The target was a YbjN domain-containing protein from Myxococcia.

Target sequence: MSEVAPGTWVLHDSSWGGAQIVVQHTDPLVVFRCKLFDLPDLEASNEAALFRKMLQLNGSDMVQGAYALEDSAVVVVEVLQSENLDENEFLAAVDSLTLAIVEHHDVLSELLS

Starting binder sequence: MTVEERLEAKLEEIKASPEKFEENKRKLKELMKEIFKESDDSEDLYALLNANNTLSVFEGLERSGALEAYAAQ

Here is the predicted structure of the unmutated complex.
Amino acid sequence: MSEVAPGTWVLHDSSWGGAQIVVQHTDPLVVFRCKLFDLPDLEASNEAALFRKMLQLNGSDMVQGAYALEDSAVVVVEVLQSENLDENEFLAAVDSLTLAIVEHHDVLSELLS
Amino acid sequence: MTVEERLEAKLEEIKASPEKFEENKRKLKELMKEIFKESDDSEDLYALLNANNTLSVFEGLERSGALEAYAAQ
């Protein structure tokens, strides 16, 4: 874990396939973000299919958090309260994000083509 | 009203009455489900993704007891 700015940390683990989790602490929240991929230029119908799939996964398959679009990238975002956040809750959030990425990355990236 | 404007109005209702969070969350989710069923437009689906993310933040604030303080700013 590396602090890259005040209140902002980057996490990595070799088991995450090169993925990095950015953790930002701004009271009353701690926000976890992980980028899956940059969004390429897509035809409107392909873009709609991707966004529809992200919404479907958000509604049915996410334990915590949600897929979102940030800075023209597909990210997964999880938000926790900062008050009394303990190590187990922190690690559970990390596990939830990494599980989502492992399960959904390929299906989402296949919609890019 | 556009899809984006309709969603923003519901999000503003959550901020305006944080004591009614569960009721206003339900109303927003019903609108989002309706839009999801009816729209194939990528701009509308993008607005849904933004609303979904904003609602997730409001849920976090409510769980922490901070939604009323946030809304008062």

All structures and binding outcomes described here were computed, not measured.

## Mutant 1: Gly60Phe

Gly60, on binder helix 3, only grazed the target's Leu29. Against the target, Gly60Phe made for a far worse predicted binder than the starting design, which remained the baseline. The mutant could not be placed reliably on the target. Possibly the helix lay too close to that surface to admit a ring.

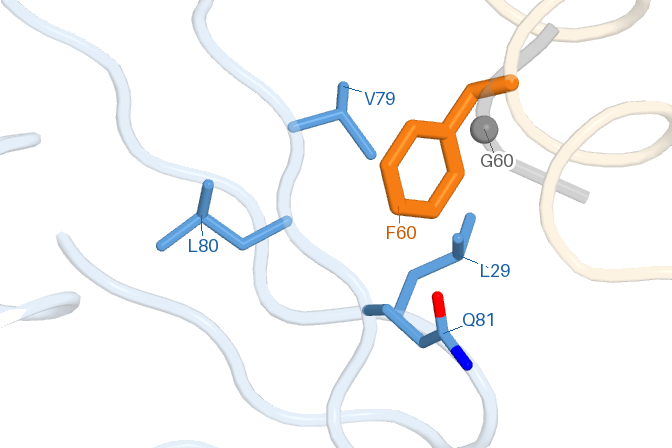
Gly60Phe near target Leu29, Val79 and Gln81, with the old side chain gray, the new one orange and target residues blue. Each close-up shows one of several predicted models, with close polar atoms joined by dashes; the text counts only contacts that most of the models share.

## Mutant 2: Phe36Lys and Leu49Tyr

Phe36, on binder helix 2, lay against target Arg52, Leu55 and Gln56, its backbone hydrogen-bonded to that arginine. Leu49, on helix 3, sat among target Phe51, Met54, Leu55 and Leu69. With Phe36Lys and Leu49Tyr swapped in, the binder ended up far weaker in the prediction. No credible complex emerged. Both substitutions brought polar groups to a largely greasy surface, and either could have been responsible.

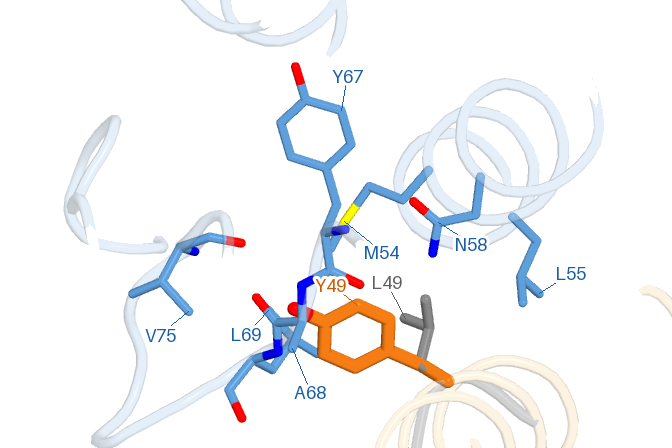
Leu49Tyr, overlaid on the baseline pose, with target Met54, Leu55 and Leu69.

## Mutant 3: Phe36Lys

Here Phe36Lys came alone, removing the ring that rested on target Arg52, Leu55 and Gln56. Due to this substitution, the modelled interaction was severely undermined, with no dependable binding mode. Lysine probably gave up hydrophobic cover for the target's Leu55 while bringing a positive charge close to its Arg52.

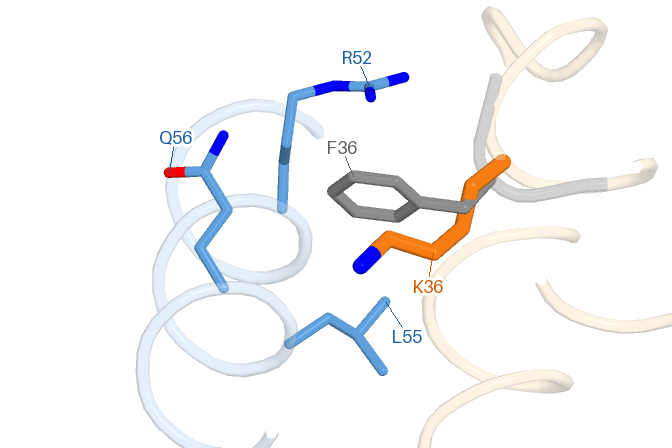
Phe36Lys, overlaid on the baseline pose, with target Arg52, Leu55 and Gln56.

## Mutant 4: Ser42Met and Arg63His

Early in binder helix 3, Ser42 hydrogen-bonded to target Glu47 and touched Ala48 and Phe51; at the far end, Arg63 brushed target Val79 and Gln81. Ser42Met with Arg63His made for a much poorer binder by prediction, one whose placement was uncertain. Losing a small hydrogen-bonding residue from a snug site seemed a plausible cause, but the histidine could not be excluded.

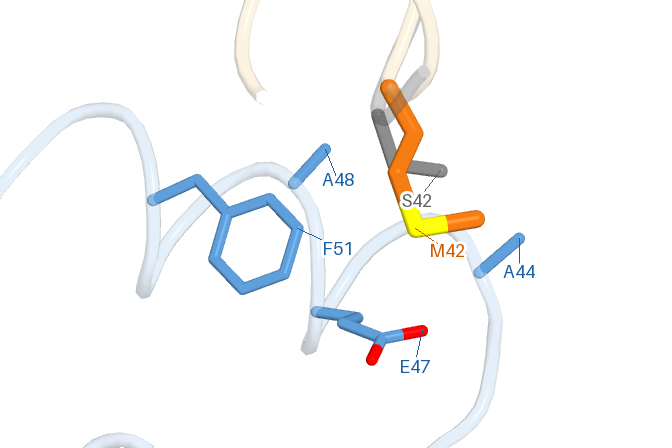
Ser42Met with target Ala44, Glu47, Ala48 and Phe51.

## Mutant 5: Leu48Tyr

Leu48, on binder helix 3, leaned on target Leu55. Once Leu48Tyr was swapped in, predicted binding ended up far weaker. There was no trustworthy complex to inspect, but a leucine-to-leucine contact may have left little room for a long, rigid ring tipped with a hydroxyl.

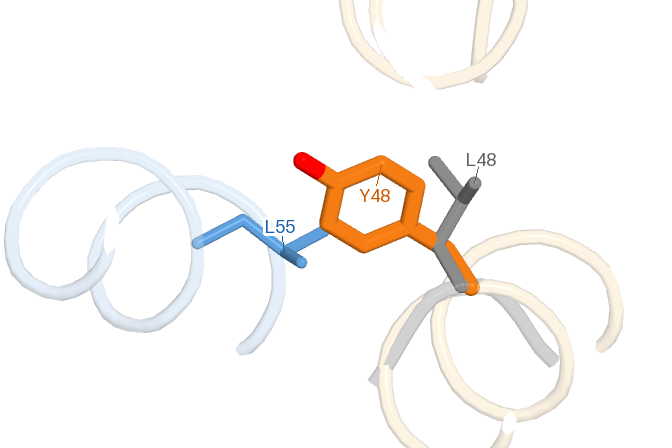
Leu48Tyr, overlaid on the baseline pose, beside target Leu55.

## Mutant 6: Leu49Phe and Gly60Ala

Binder Leu49 occupied the hydrophobic patch around target Phe51 and Leu55, while Gly60 skimmed target Leu29. Owing to Leu49Phe and Gly60Ala together, the computed interaction was badly undermined, and no clear docking arrangement remained. Both added bulk without polarity, which suggested crowding, though the pair did not reveal where.

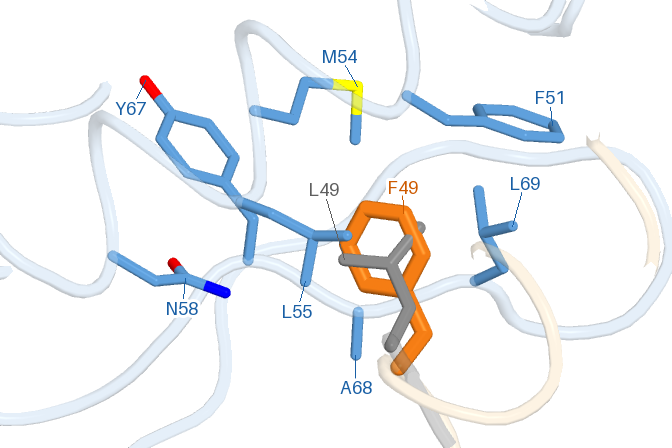
Leu49Phe among target Phe51, Met54, Leu55 and Leu69.

## Mutant 7: Leu61Met

Leu61, late in binder helix 3, touched target Pro28 and Leu29, where a loop meets a strand. Against the target, Leu61Met made for a worse predicted binder. Methionine kept the contact with Leu29 but lost Pro28. Since both side chains are hydrophobic, leucine's branched shape was probably what let it span the two.

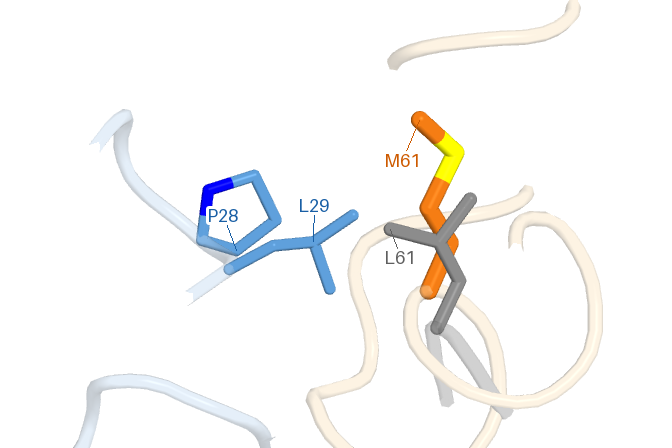
Leu61Met with target Pro28 and Leu29.

## Mutant 8: Ser39Ala and Leu48His

Ser39, in the loop between binder helices 2 and 3, hydrogen-bonded through its backbone to target Arg52, and Leu48 met target Leu55. With Ser39Ala and Leu48His in place, the binder came out far weaker in the calculation and lacked a convincing position on the target. Alanine can in principle keep a backbone bond, so suspicion fell on histidine, a polar ring like the earlier tyrosine, although its effect was not isolated.

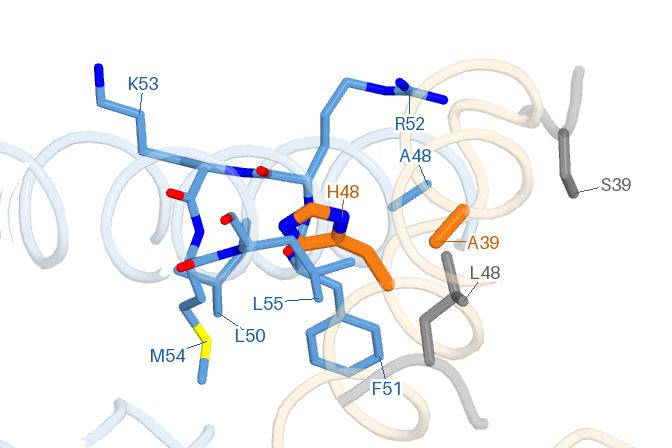
Ser39Ala and Leu48His, overlaid on the baseline pose, with target Phe51, Arg52 and Leu55.

## Mutant 9: Phe36Asp and Leu45Ile

Binder Phe36 covered target Arg52, Leu55 and Gln56, and Leu45, on helix 3, nestled against target Ala48, Phe51 and Leu55. Due to Phe36Asp and Leu45Ile, the predicted interaction was greatly undermined. The bound geometry was unresolved. Replacing the ring with a charge may have sufficed, as with lysine, but isoleucine's branching near the backbone could also have disturbed the fit.

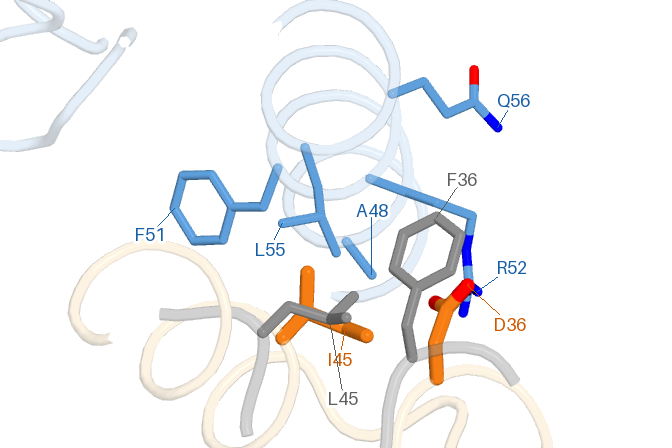
Phe36Asp and Leu45Ile with target Ala48, Phe51, Arg52 and Leu55.

## Mutant 10: Arg63Lys

Binder Arg63 made only glancing contact with Val79 and Gln81 on a target strand. Arg63Lys made for a better predicted binder and was carried into the baseline. The lysine settled against target Gln81 and hydrogen-bonded to it through the binder's backbone, while binder Ser64 shifted its packing from Gln81 to target Pro28. With the charge unchanged, the slimmer side chain may have let the helix end seat better.

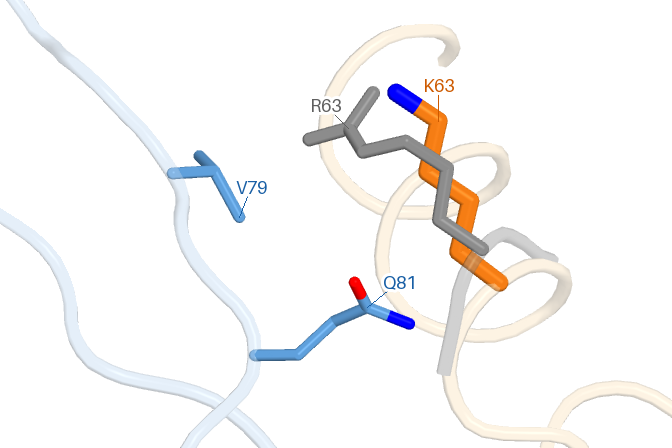
Arg63Lys with target Val79 and Gln81.

## Mutant 11: Ser56Asn

Ser56, partway along binder helix 3, scarcely reached target Val79. With Ser56Asn swapped in, the binder ended up stronger by prediction, and this became the baseline. Asparagine hydrogen-bonded to the backbone of target Gly65, its longer side chain apparently bridging a gap that serine could not.

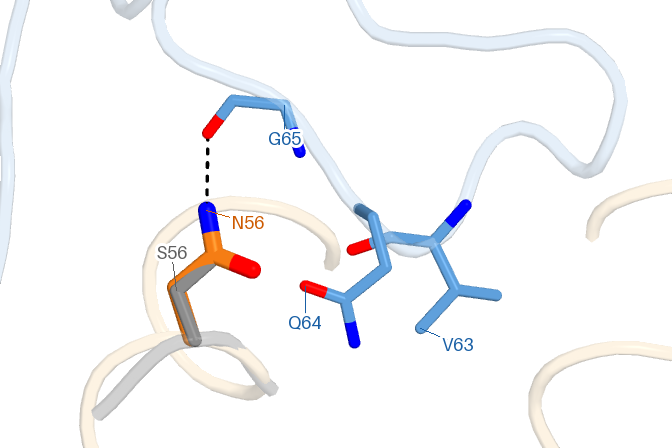
Ser56Asn with target Val63, Gln64 and Gly65.

## Mutant 12: Lys63Ala

In this baseline, binder Lys63 rested on target Gln81. Lys63Ala left the modelled interaction essentially undisturbed, and lysine was retained. Alanine touched Gln81 too, suggesting that the contact needed neither a long side chain nor a charge. The earlier gain may thus have come from removing arginine.

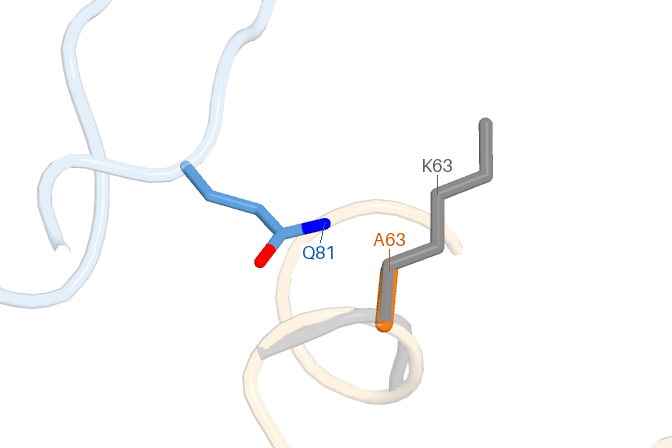
Lys63Ala beside target Gln81.

## Mutant 13: Lys29Arg and Phe36Trp

On binder helix 2, Lys29 touched target Val63, and Phe36 now lay against target Arg52, Leu55 and Met62. Lys29Arg with Phe36Trp made for a worse binder in the prediction, and neither was kept. The arginine found no consistent partner. Tryptophan preserved the backbone bond to target Arg52 and the packing on Arg52 and Leu55, but lost Met62. Either loss could have explained the decline.

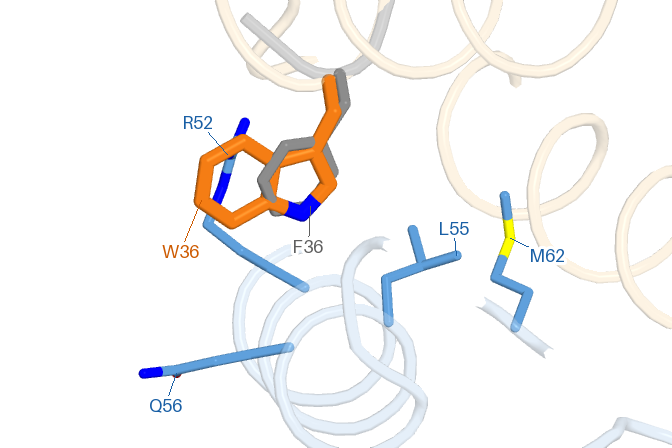
Phe36Trp with target Arg52, Leu55, Gln56 and Met62.

## Mutant 14: Leu49Phe

Binder Leu49 still sat among target Phe51, Met54, Leu55 and Leu69. With Leu49Phe alone swapped in, expected binding ended up far weaker, and no well-defined complex was obtained. Hydrophobicity was evidently not enough: this site between a target helix and strand seemed to fit leucine but not a broad, flat ring.

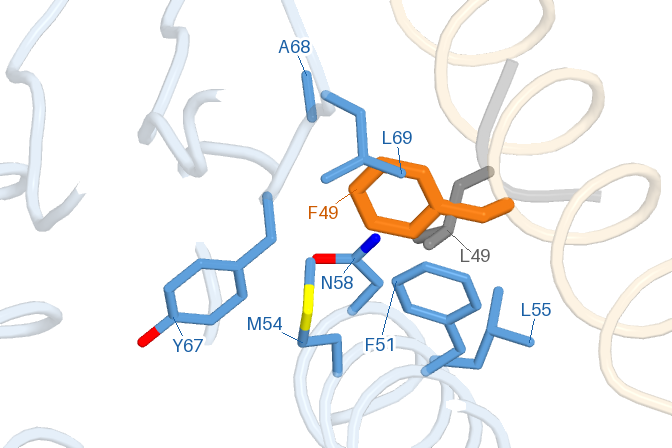
Leu49Phe with target Phe51, Met54, Leu55 and Leu69.

## Mutant 15: Tyr46Lys and Asn52Glu

On binder helix 3, Tyr46 lay on target Phe51 and Leu69. Binder Asn52 hydrogen-bonded to target Asn58 and to the backbone of target Val63, which it also packed against. Due to Tyr46Lys and Asn52Glu, the predicted interaction was reinforced, and both joined the baseline.

Lysine kept the Phe51 contact, presumably through its aliphatic stem, while glutamate bonded to and packed against Asn58; their contacts with Leu69 and Val63 were gone. Elsewhere, binder Asn53 gained a hydrogen bond to target Glu70, and binder Glu43 came near the like-charged target Glu47. Better polar pairing at mid-helix may have outweighed these costs, but neither substitution could be credited alone.

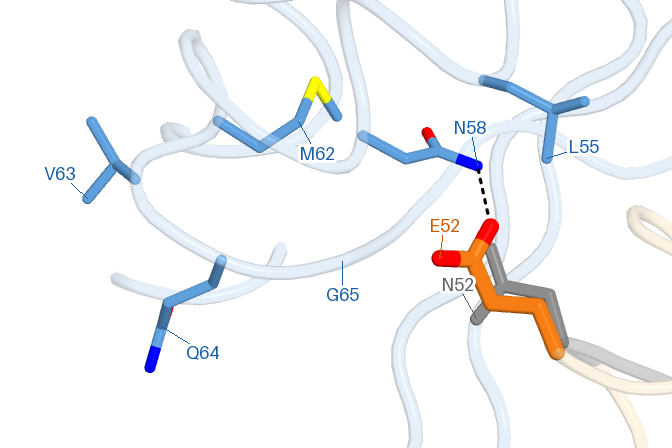
Asn52Glu with target Asn58, Met62 and Val63.

## Mutant 16: Lys46Arg

Binder Lys46 leaned on target Phe51. Against the target, Lys46Arg made for a practically unchanged predicted binder, so lysine stayed. Arginine kept Phe51, reached target Leu69 and formed a salt bridge with target Glu47, but binder Leu45 lost touch with target Arg52. The changes may have cancelled, and exposed salt bridges often contribute little.

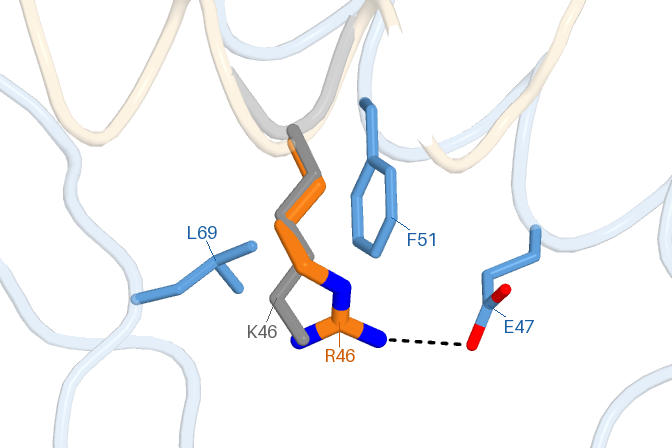
Lys46Arg with target Glu47, Phe51 and Leu69.

## Mutant 17: Glu52Ser and Ser64Thr

Binder Glu52 hydrogen-bonded to target Asn58, while Ser64, at the end of helix 3, touched target Pro28 and bonded to its backbone. With Glu52Ser and Ser64Thr swapped in, the binder ended up far weaker in the model.

The new serine bonded instead to the backbone of target Met62, a residue that binder Met32 now also touched. Threonine met target Pro28 and Gln81 but lacked the hydrogen bond. Binder Asn53 lost its bond to target Glu70, and binder Lys63 came away from Gln81. The lost polar contacts probably mattered, though the blame could not be divided.

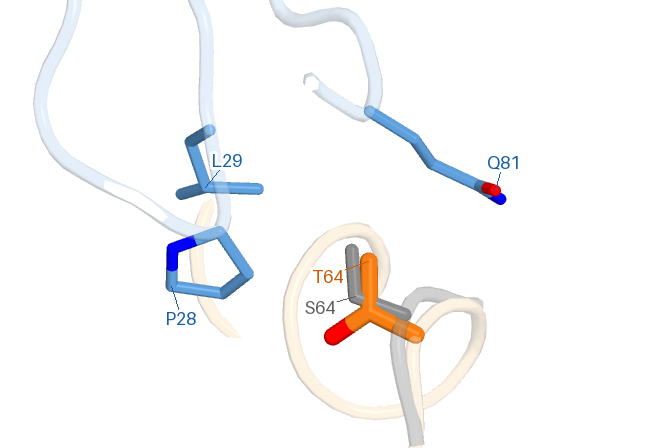
Ser64Thr with target Pro28, Leu29 and Gln81.

## Mutant 18: Leu49Phe and Asn56Asp

Binder Leu49 filled its site beside target Phe51 and Leu55, whereas Asn56 by now only brushed target Ala66 and Val79. Through Leu49Phe and Asn56Asp, the computed interaction was heavily undermined, leaving no reliable placement. Phenylalanine had done as much alone, so little could be learned about the aspartate.

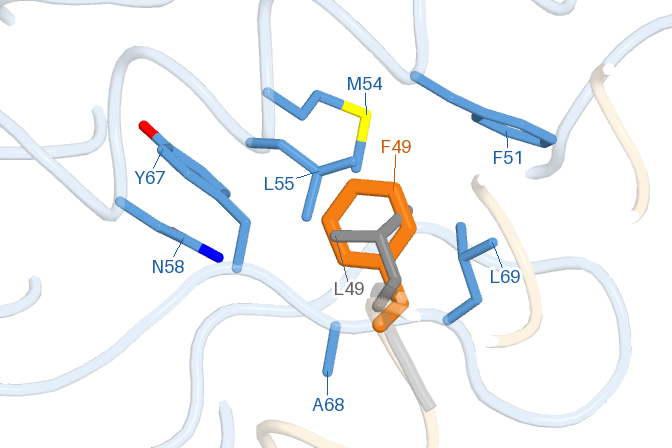
Leu49Phe amid target Phe51, Met54, Leu55 and Leu69.

## Mutant 19: Ser64Asp

Binder Ser64 sat against target Pro28, hydrogen-bonded to its backbone. Ser64Asp made for a worse predicted binder and was not kept. Aspartate touched target Pro28 and Gln81 but lost the bond and approached target Glu83. The backbone of binder Gly60 gained a bond to Gln81, while binder Ala66 left Pro28. A carboxylate cannot donate a hydrogen bond as serine does, and charge repulsion likely added to the cost.

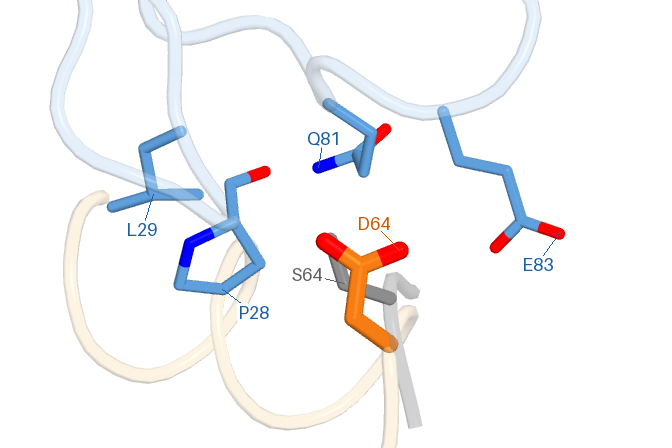
Ser64Asp with target Pro28, Gln81 and Glu83.

## The final design

The best design was mutant 15, carrying Tyr46Lys, Asn52Glu, Ser56Asn and Arg63Lys. It was predicted to bind far better than the start, with a confidently modelled interface.

Final binder sequence: MTVEERLEAKLEEIKASPEKFEENKRKLKELMKEIFKESDDSEDLKALLNAENTLNVFEGLEKSGALEAYAAQ

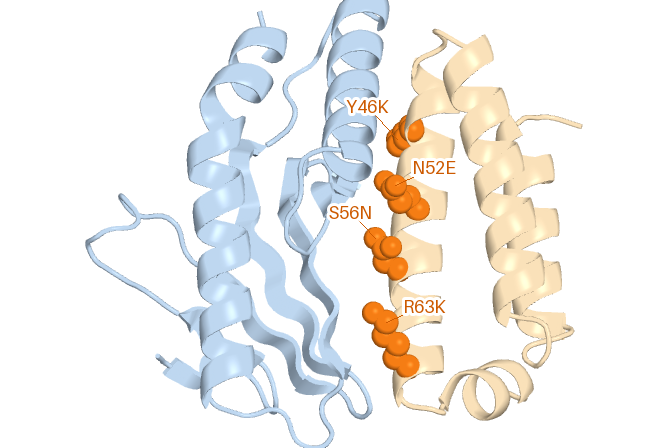
The final complex, with the target pale blue, the binder pale orange and side chains that differ from the start as orange spheres.

## What the target wanted

The predictions favored a closely fitted hydrophobic core, with binder Phe36, Leu45, Leu48 and Leu49 gathered around target Leu55 and its neighbors. Aromatic rings at binder positions 48 and 49, or a charge at 36, were best avoided. Beside that core, the final design kept binder Ser39 and Asp40 paired with target Arg52, and binder Ser42 with target Glu47.

At mid-helix, the models preferred polar side chains with some reach: binder Glu52 met target Asn58, and binder Asn53 met target Glu70. Asparagine beat serine at binder position 56, although its hydrogen bond did not persist. Lysine and arginine served about equally at 46.

At the far end of helix 3, the predictions favored glycine over a bulky ring at binder position 60, branched leucine at 61, and lysine or alanine at 63. Position 64 was best as a serine bonded to the backbone of target Pro28, and an acid there, close to target Glu83, was disfavored.